The target is dephospho-CoA kinase from Bacteroidales.

Target sequence: MSIKIGITGGIGSGKTFICKIIEHLGYPVFYSDDVARSITETDDSVIDSIKKYFGEKIYFGRKLNRKLLASIVFNDKSKLKMLNSIIHPAVASYFEEWCKLNSHHKLVFKEAAILFESGAYKQLDKNILVTAPLGIRIKRVMERDGVGEQAVKERVKNQMPEDEKIKLADFVIINDSEHLIVPQVINIIESVLK

Starting nanobody, numbered sequentially along the chain: QVQLVESGGGLVQAGDSLRLSCAASGRTSSIFVVAWFRQAPGKEREFVAAISWRYGFTYYADSVRGRFTISKDNAKNTVNLRMNSLKSEDTAIYYCAAADDLDHLGPNSLEEYDYWGQGTQVTVSS

Predicted starting complex, target first:
Amino acid sequence: MSIKIGITGGIGSGKTFICKIIEHLGYPVFYSDDVARSITETDDSVIDSIKKYFGEKIYFGRKLNRKLLASIVFNDKSKLKMLNSIIHPAVASYFEEWCKLNSHHKLVFKEAAILFESGAYKQLDKNILVTAPLGIRIKRVMERDGVGEQAVKERVKNQMPEDEKIKLADFVIINDSEHLIVPQVINIIESVLK
Amino acid sequence: QVQLVESGGGLVQAGDSLRLSCAASGRTSSIFVVAWFRQAPGKEREFVAAISWRYGFTYYADSVRGRFTISKDNAKNTVNLRMNSLKSEDTAIYYCAAADDLDHLGPNSLEEYDYWGQGTQVTVSS
């Protein structure tokens, strides 16, 4: 039975880069956010549920009008909660099947942006927080997205505070250009395998 | 209680493409995973590719990754193996196999599979 390890990090932490290192080391990674986006256009049950609650005009064929859906849920917390109640159980079902297919691996990894906020960490054995100093994270997002500092600060405010995430995490990886990433990943993997 | 029938084998030249099909019938709702295995003359049966039945996650042997594509046709209860850039080393009898579940051995282990087709010959000439 595989040990299930979560990987998360706030905006600008570089968690996807850590996940690619893990894949290079030979461990499979389930990218929850990619799956969530994909199933809204590929999974008939998910599509039908979204149409039922948000109307058929939110779709053109199988293509979701993501801007329209975002505007609807951004202004209405109960509709955001309803959307998540459709998507999160579906992603969990996909993860369960994926884990069975990868049952011959000793470790499997699940990447998720809102791992702690959603409660998804409770289905996992260990959790890794990828972090960096706030200033570094803000600068990374400004350069990546071409947006101003204040816009990035607002996005940071909407995430769970970093000190709360640290309390929930079993391991922390520091991605700040001064700490070597690969040794941190290897140390965690060796610690879990003991 | 699951029947698997392979089709699409034949003689092709190196570099050609070929498409194998595996038609599943019977109690197909119990299937978790379908795989292709192959056996060349004088060699042991080896794993080629697998696809999970419900959500379509795929797994490939290193020797075929990038050249072969496994897919599922839900309407026809068939699993297809598209084989591109065929080499003489791909010459083998190709078997379709299915399992109701996977234990800790993984999708590439023969022992995990409960149901087997009779095989289809693929011959790649140079």

Every structure and every shift in binding described here comes from computer prediction, and none has been measured.

The first design makes the binder changes F32Y, Y55M and L105Y. In the parent, the best design so far, F32 in CDR1 rests against target E97 and K100. Y55 in CDR2 lies along target S93, Y94 and E97, hydrogen bonding to S93 and, through a backbone contact, to E97. L105 in CDR3 only grazes target H104. The predicted direction of binding is sharply downward. The variant cannot be placed reliably on the target, so the cause is unclear and the parent stays.

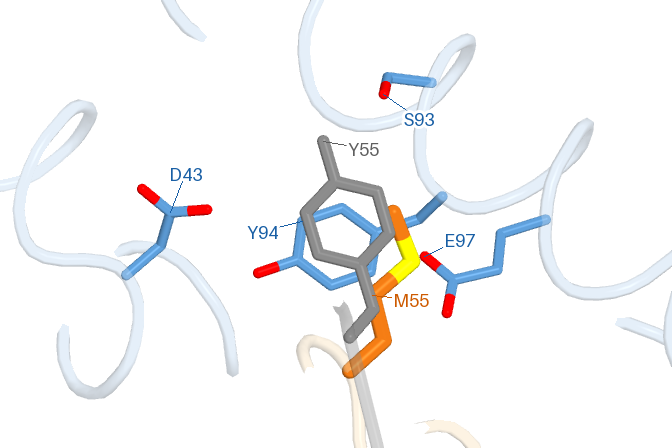
Y55M beside target D43, S93, Y94 and E97, with the old side chain gray, the new one orange and target residues blue. Only one of the repeated predictions is pictured each time, with dashes for its possible hydrogen bonds; the description keeps to bonds found in a majority of the models.

Next come R54K in CDR2, where the arginine brushes target S93 and E97, and G106A in CDR3, where the glycine brushes target H104. Predicted engagement with the target remains about steady. K54 keeps the same light contact and A106 settles against target H104. Elsewhere, binder Y59 loses that histidine and binder D101 loses its salt bridge to target K100. Gains and losses may offset each other, and the parent is kept.

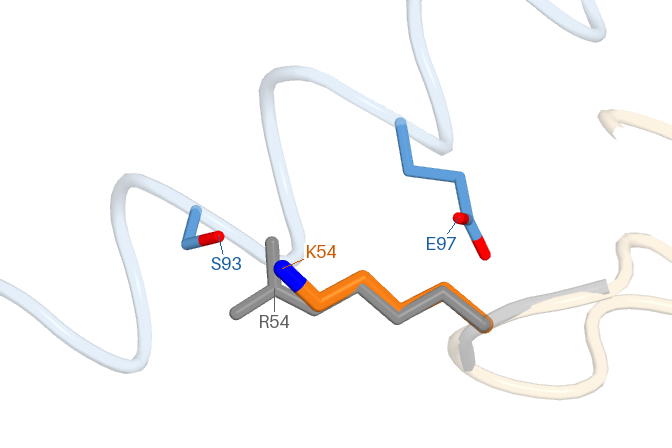
R54K near target S93 and E97.

Y55F removes the hydroxyl from the tyrosine that bonds to target S93, while E112L alters a CDR3 residue with no lasting target contact. For this variant, the predicted strength of binding shrinks greatly. F55 preserves the packing and the backbone bond, but the S93 hydrogen bond is gone. The Y59 and D101 contacts also disappear, though the previous design tolerated that. The missing polar group is therefore a plausible cause, with E112L not excluded.

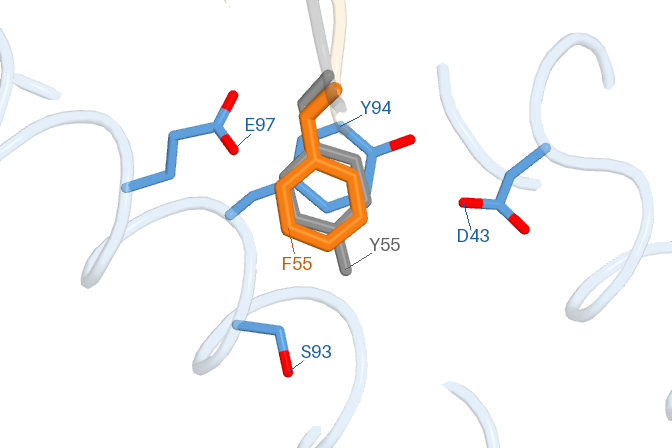
Y55F with target D43, S93, Y94 and E97.

The following design combines Y55L, F57N and P107D. Y55 supplies the S93 bond, F57 in CDR2 sits against target F30, Y94, E97 and W98, and P107 in CDR3 leans on target L101 and H104. Modelled binding heads steeply downward. No dependable binding position emerges. Putting polar side chains against largely nonpolar surfaces could be costly, as could losing the tyrosine.

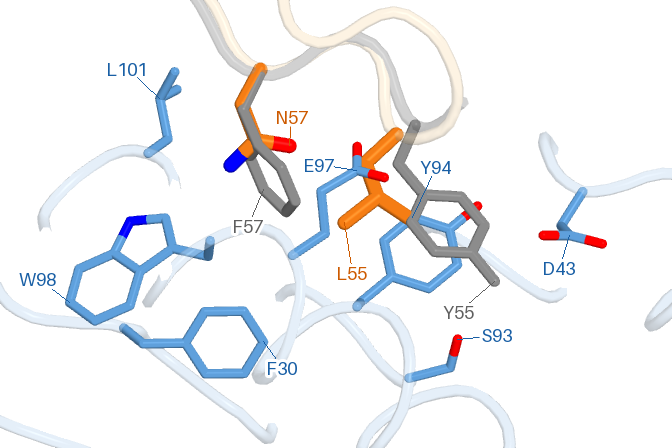
Y55L and F57N, laid onto the parent's pose, with target F30, Y94, E97 and W98.

Y55L is now paired with D101W, which replaces the CDR3 aspartate that forms a salt bridge with target K100. The variant's predicted engagement fades severely. Its placement is again uncertain. Leucine has no side-chain group to bond with S93, and tryptophan has no charge to pair with K100, so either change could be responsible.

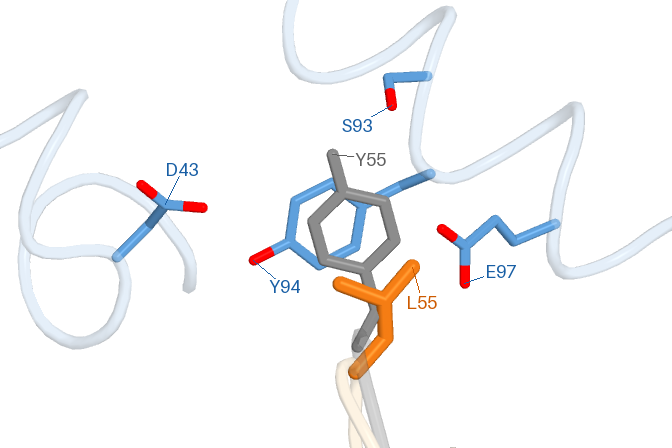
Y55L beside target D43, S93, Y94 and E97.

F32Y adds a hydroxyl to the ring touching target E97 and K100, and P107V replaces the proline touching target L101 and H104. The computed strength of binding shrinks. Y32 retains only K100 and V107 only L101. Each new side chain covers less of the target, which suggests that even chemically similar replacements fit these sites less well. The starting design remains the parent.

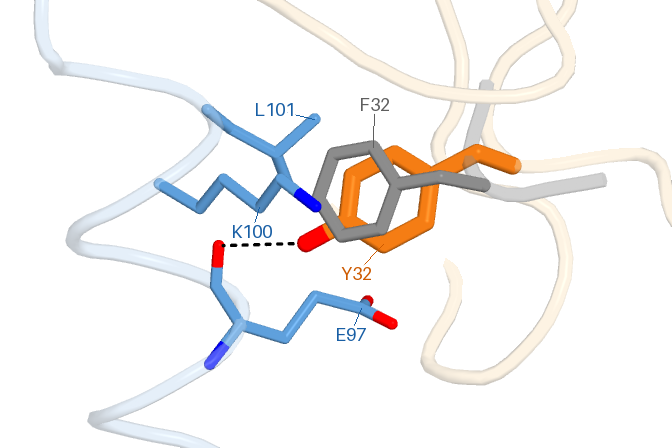
F32Y with target E97, K100 and L101.

Y55H puts a smaller ring where tyrosine meets target S93, Y94 and E97, and L105K puts a positive charge where leucine grazes target H104. Predicted binding moves upward. H55 keeps both the packing and the hydrogen bonds, while K105 still hardly reaches the target. Binder S52 and F57 gain contact with target L101, and R54 gains a backbone bond to E97, although Y59 loses target H104 and P107 loses L101. Histidine offers a flat ring with polar atoms, and its smaller size may let CDR2 settle closer, but K105 could contribute too. Both changes carry into the new parent.

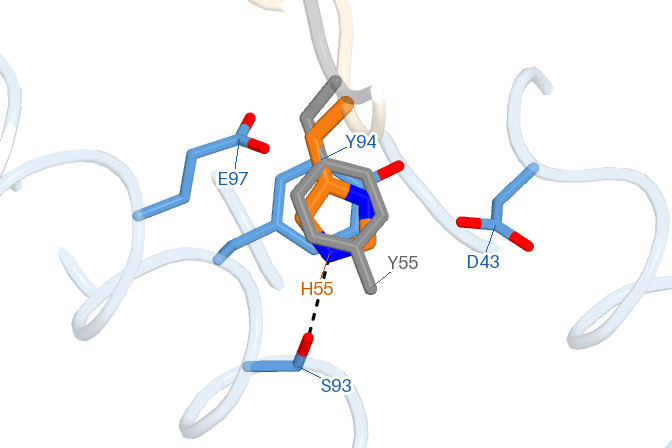
Y55H with target D43, S93, Y94 and E97.

The design L102E, K105I, G106S works on CDR3, where L102 touches target L101 and the other two residues skim target H104. Engagement is predicted to fade markedly. E102 leaves L101 for a salt bridge with target K100, I105 meets L101, and S106 lies against target H104. These contacts look favorable and do not explain the drop. An added salt bridge is no guarantee of a better design.

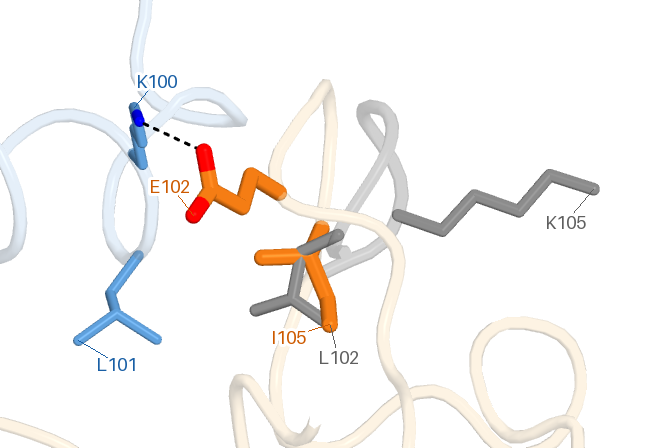
K105I and L102E near target K100 and L101, with the parent laid onto the new pose.

G56F and F57Y alter neighbors in CDR2. G56 lightly touches target E97, and F57 now spans target F30, Y94, E97, W98 and L101. The modelled strength of binding shrinks substantially. F56 finds no stable contact, while Y57 hydrogen bonds to the backbone of Y94 but loses F30. The hydroxyl may displace the ring, or the loop may need the flexibility of glycine at position 56.

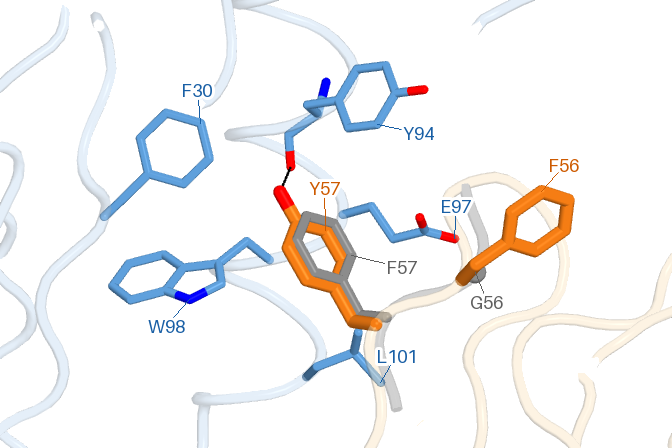
F57Y and G56F with target F30, Y94, E97, W98 and L101.

In F32G, D101E, K105T, the residues replaced are the ring now touching target E97, K100 and L101, the aspartate paired with K100, and the lysine skimming target H104. The predicted trend in binding is strongly downward. The complex is too uncertain to read contacts from. Glycine removes a whole packing surface, and glutamate keeps the charge but shifts its reach, so both are possible causes.

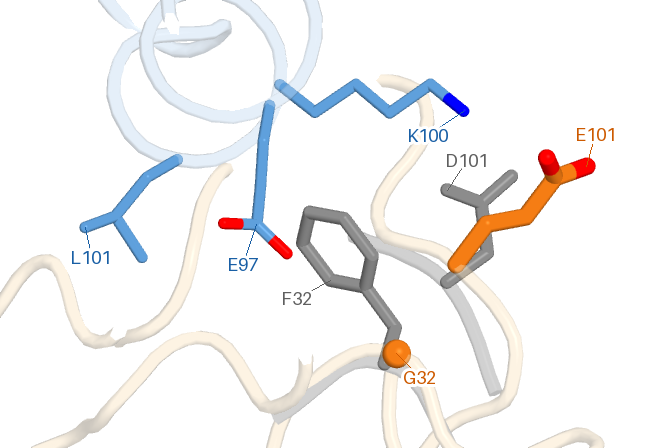
F32G and D101E near target E97, K100 and L101.

F32A and F57V shorten the two phenylalanines, one beside target E97, K100 and L101 and the other on the patch around W98. They come with R54Y, where the parent's arginine bonds to target S93 and E97. Computed engagement fades dramatically. A32 loses steady contact, Y54 merely brushes E97, and V57 keeps only W98 and L101. Binder V33 reaches L101 and Y59 regains target H104, but these gains apparently cannot replace the lost rings and hydrogen bonds.

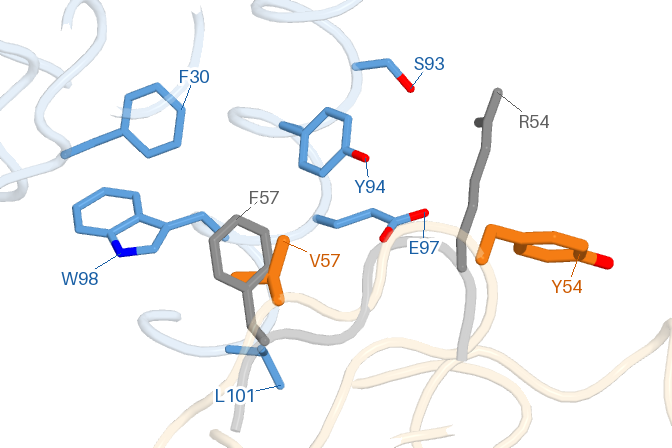
F57V and R54Y with target F30, S93, Y94, E97, W98 and L101.

F32L and F57L put leucine at those same aromatic sites, and S52D replaces a CDR2 serine that hydrogen bonds to target E97 and touches L101. The expected strength of binding shrinks greatly. No trustworthy arrangement is found. Aspartate would place a negative charge beside E97, and leucine lacks the broad face of a ring, but the effects cannot be separated.

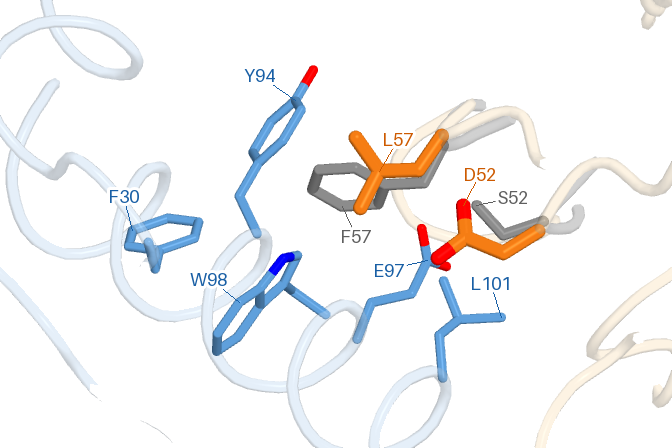
F57L and S52D, laid onto the parent's pose, with target F30, Y94, E97, W98 and L101.

F57I changes the ring that reaches from target F30 to L101, and G106N adds a side chain close to target H104. Predicted binding goes downward. I57 keeps every former partner except F30, while binder F32 and S52 lose some packing. N106 and Y59 engage target H104, and K105 makes a backbone bond to target S103. The decline despite these additions hints that the full reach of F57 matters.

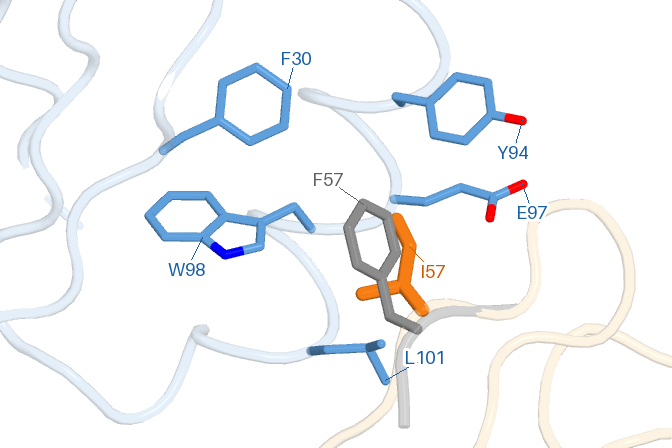
F57I with target F30, Y94, E97, W98 and L101.

F57V returns at the same patch, this time with L102D, which replaces the leucine touching target L101. The variant's modelled engagement fades sharply. V57 again holds only W98 and L101, and D102 trades its packing for a backbone bond to target K100. Binder S52 and R54 also lose contacts, while Y59 and P107 recover some. Valine seems too short to cover the patch, though the new charge may share the cost. The parent still carries only Y55H and L105K.

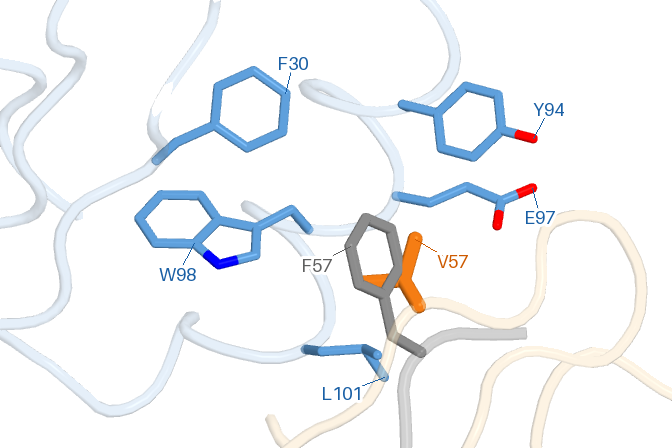
F57V with target F30, Y94, E97, W98 and L101.

H104D and N108I both fall in CDR3. The binder's own H104 skims target M1, S103 and H104, and N108 has no consistent partner. For this variant, the predicted strength of binding grows. D104 remains peripheral, but I108 rests on target H104. Binder Y59 now packs there too and hydrogen bonds to target H104 and H105. F32 and S52 let go of L101, and R54 loses its E97 bond. A nonpolar side chain against the histidine ring plausibly helps, and the acid may suit this histidine-bearing loop. Both changes join the parent.

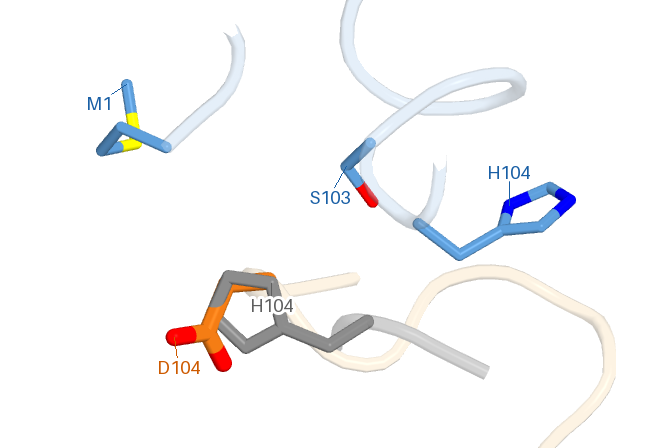
H104D near target M1, S103 and H104.

R54I and Y59R follow in CDR2. R54 now only brushes target S93 and E97, whereas Y59 lies against target L101, H104 and H105 and bonds to both histidines. Computed binding turns steeply downward. The binder's position becomes unreliable. Arginine may be a poor substitute for a ring that both packs and hydrogen bonds, although R54I could also be involved.

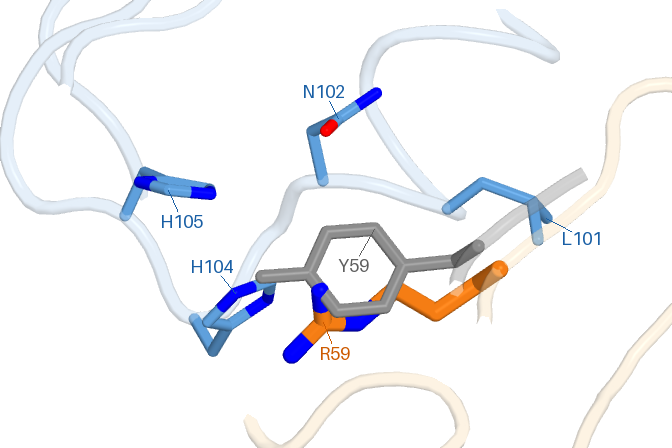
Y59R with target L101, N102, H104 and H105.

S52T adds a methyl group to the serine bonded to target E97. It comes with D100L and E112N, at CDR3 positions that make no sustained target contact. Predicted engagement intensifies. T52 keeps the E97 bond and also reaches target L101, which binder L102 gives up. L100 and N112 stay off the target. Threonine appears to suit a site between an acid and a leucine, but removing two negative charges could also help indirectly. All three changes are carried forward.

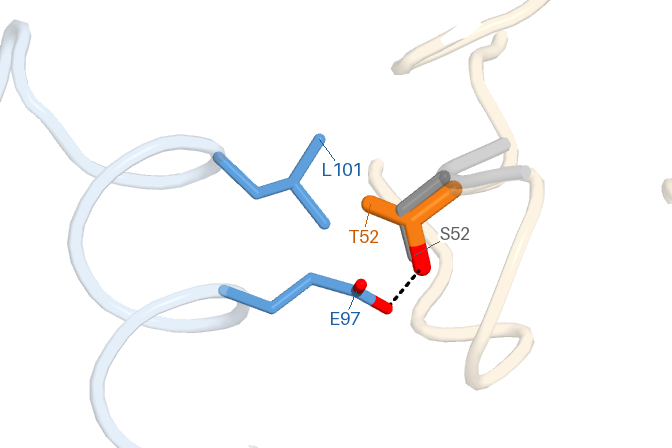
S52T with target E97 and L101.

The design T52I, D103K, I108V replaces the threonine touching target E97 and L101, the CDR3 aspartate with a backbone bond to target S103, and the isoleucine on target H104. The predicted strength of binding shrinks drastically. The variant has no reliable placement. Isoleucine lacks the hydroxyl that bonds to E97, lysine reverses a charge, and valine shortens a packing side chain. Any of these might matter, and the parent stands.

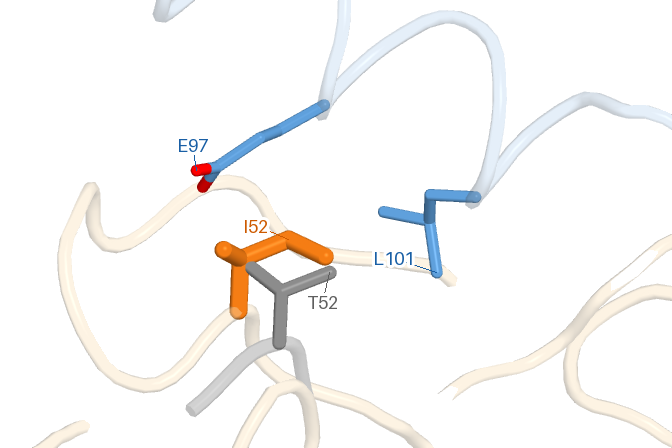
T52I with target E97 and L101.

The best design overall carries S52T, Y55H, D100L, H104D, L105K, N108I and E112N. It is predicted to bind far better than the start, with a confidently modelled interface.

Final sequence: QVQLVESGGGLVQAGDSLRLSCAASGRTSSIFVVAWFRQAPGKEREFVAAITWRHGFTYYADSVRGRFTISKDNAKNTVNLRMNSLKSEDTAIYYCAAALDLDDKGPISLENYDYWGQGTQVTVSS

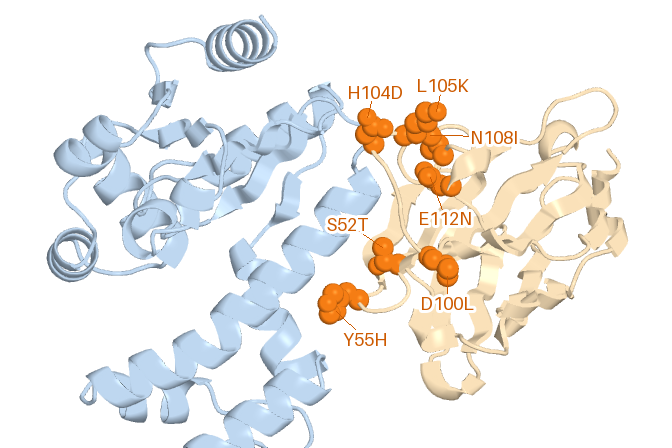
The final complex, with the target pale blue, the binder pale orange and the side chains that differ from the start shown as orange spheres.

The predictions favor a binder that covers the target's helical surface from S93 to L101 and continues onto the loop from S103 to H105. On the helix, they favor phenylalanine at binder position 57, against target F30, Y94, E97 and W98, and at position 32, against E97 and K100. Position 55 suits a ring that can hydrogen bond to S93, with histidine in the best design. Position 52 suits a small hydroxyl side chain for E97, and threonine there also reaches L101. Binder D101 supplies the charge partner for target K100.

At the loop, the predictions favor binder Y59 bonding to target H104 and H105, P107 and I108 packing around target H104, and D103 and G106 making backbone bonds to S103.

They disfavor designs that replace either phenylalanine, even with tyrosine, that put a nonpolar side chain at position 55, that remove the hydroxyl at 52, or that place an acid at 102. Because every design combines changes, these preferences are inferences, best supported at positions 32, 55 and 57, where several replacements point the same way.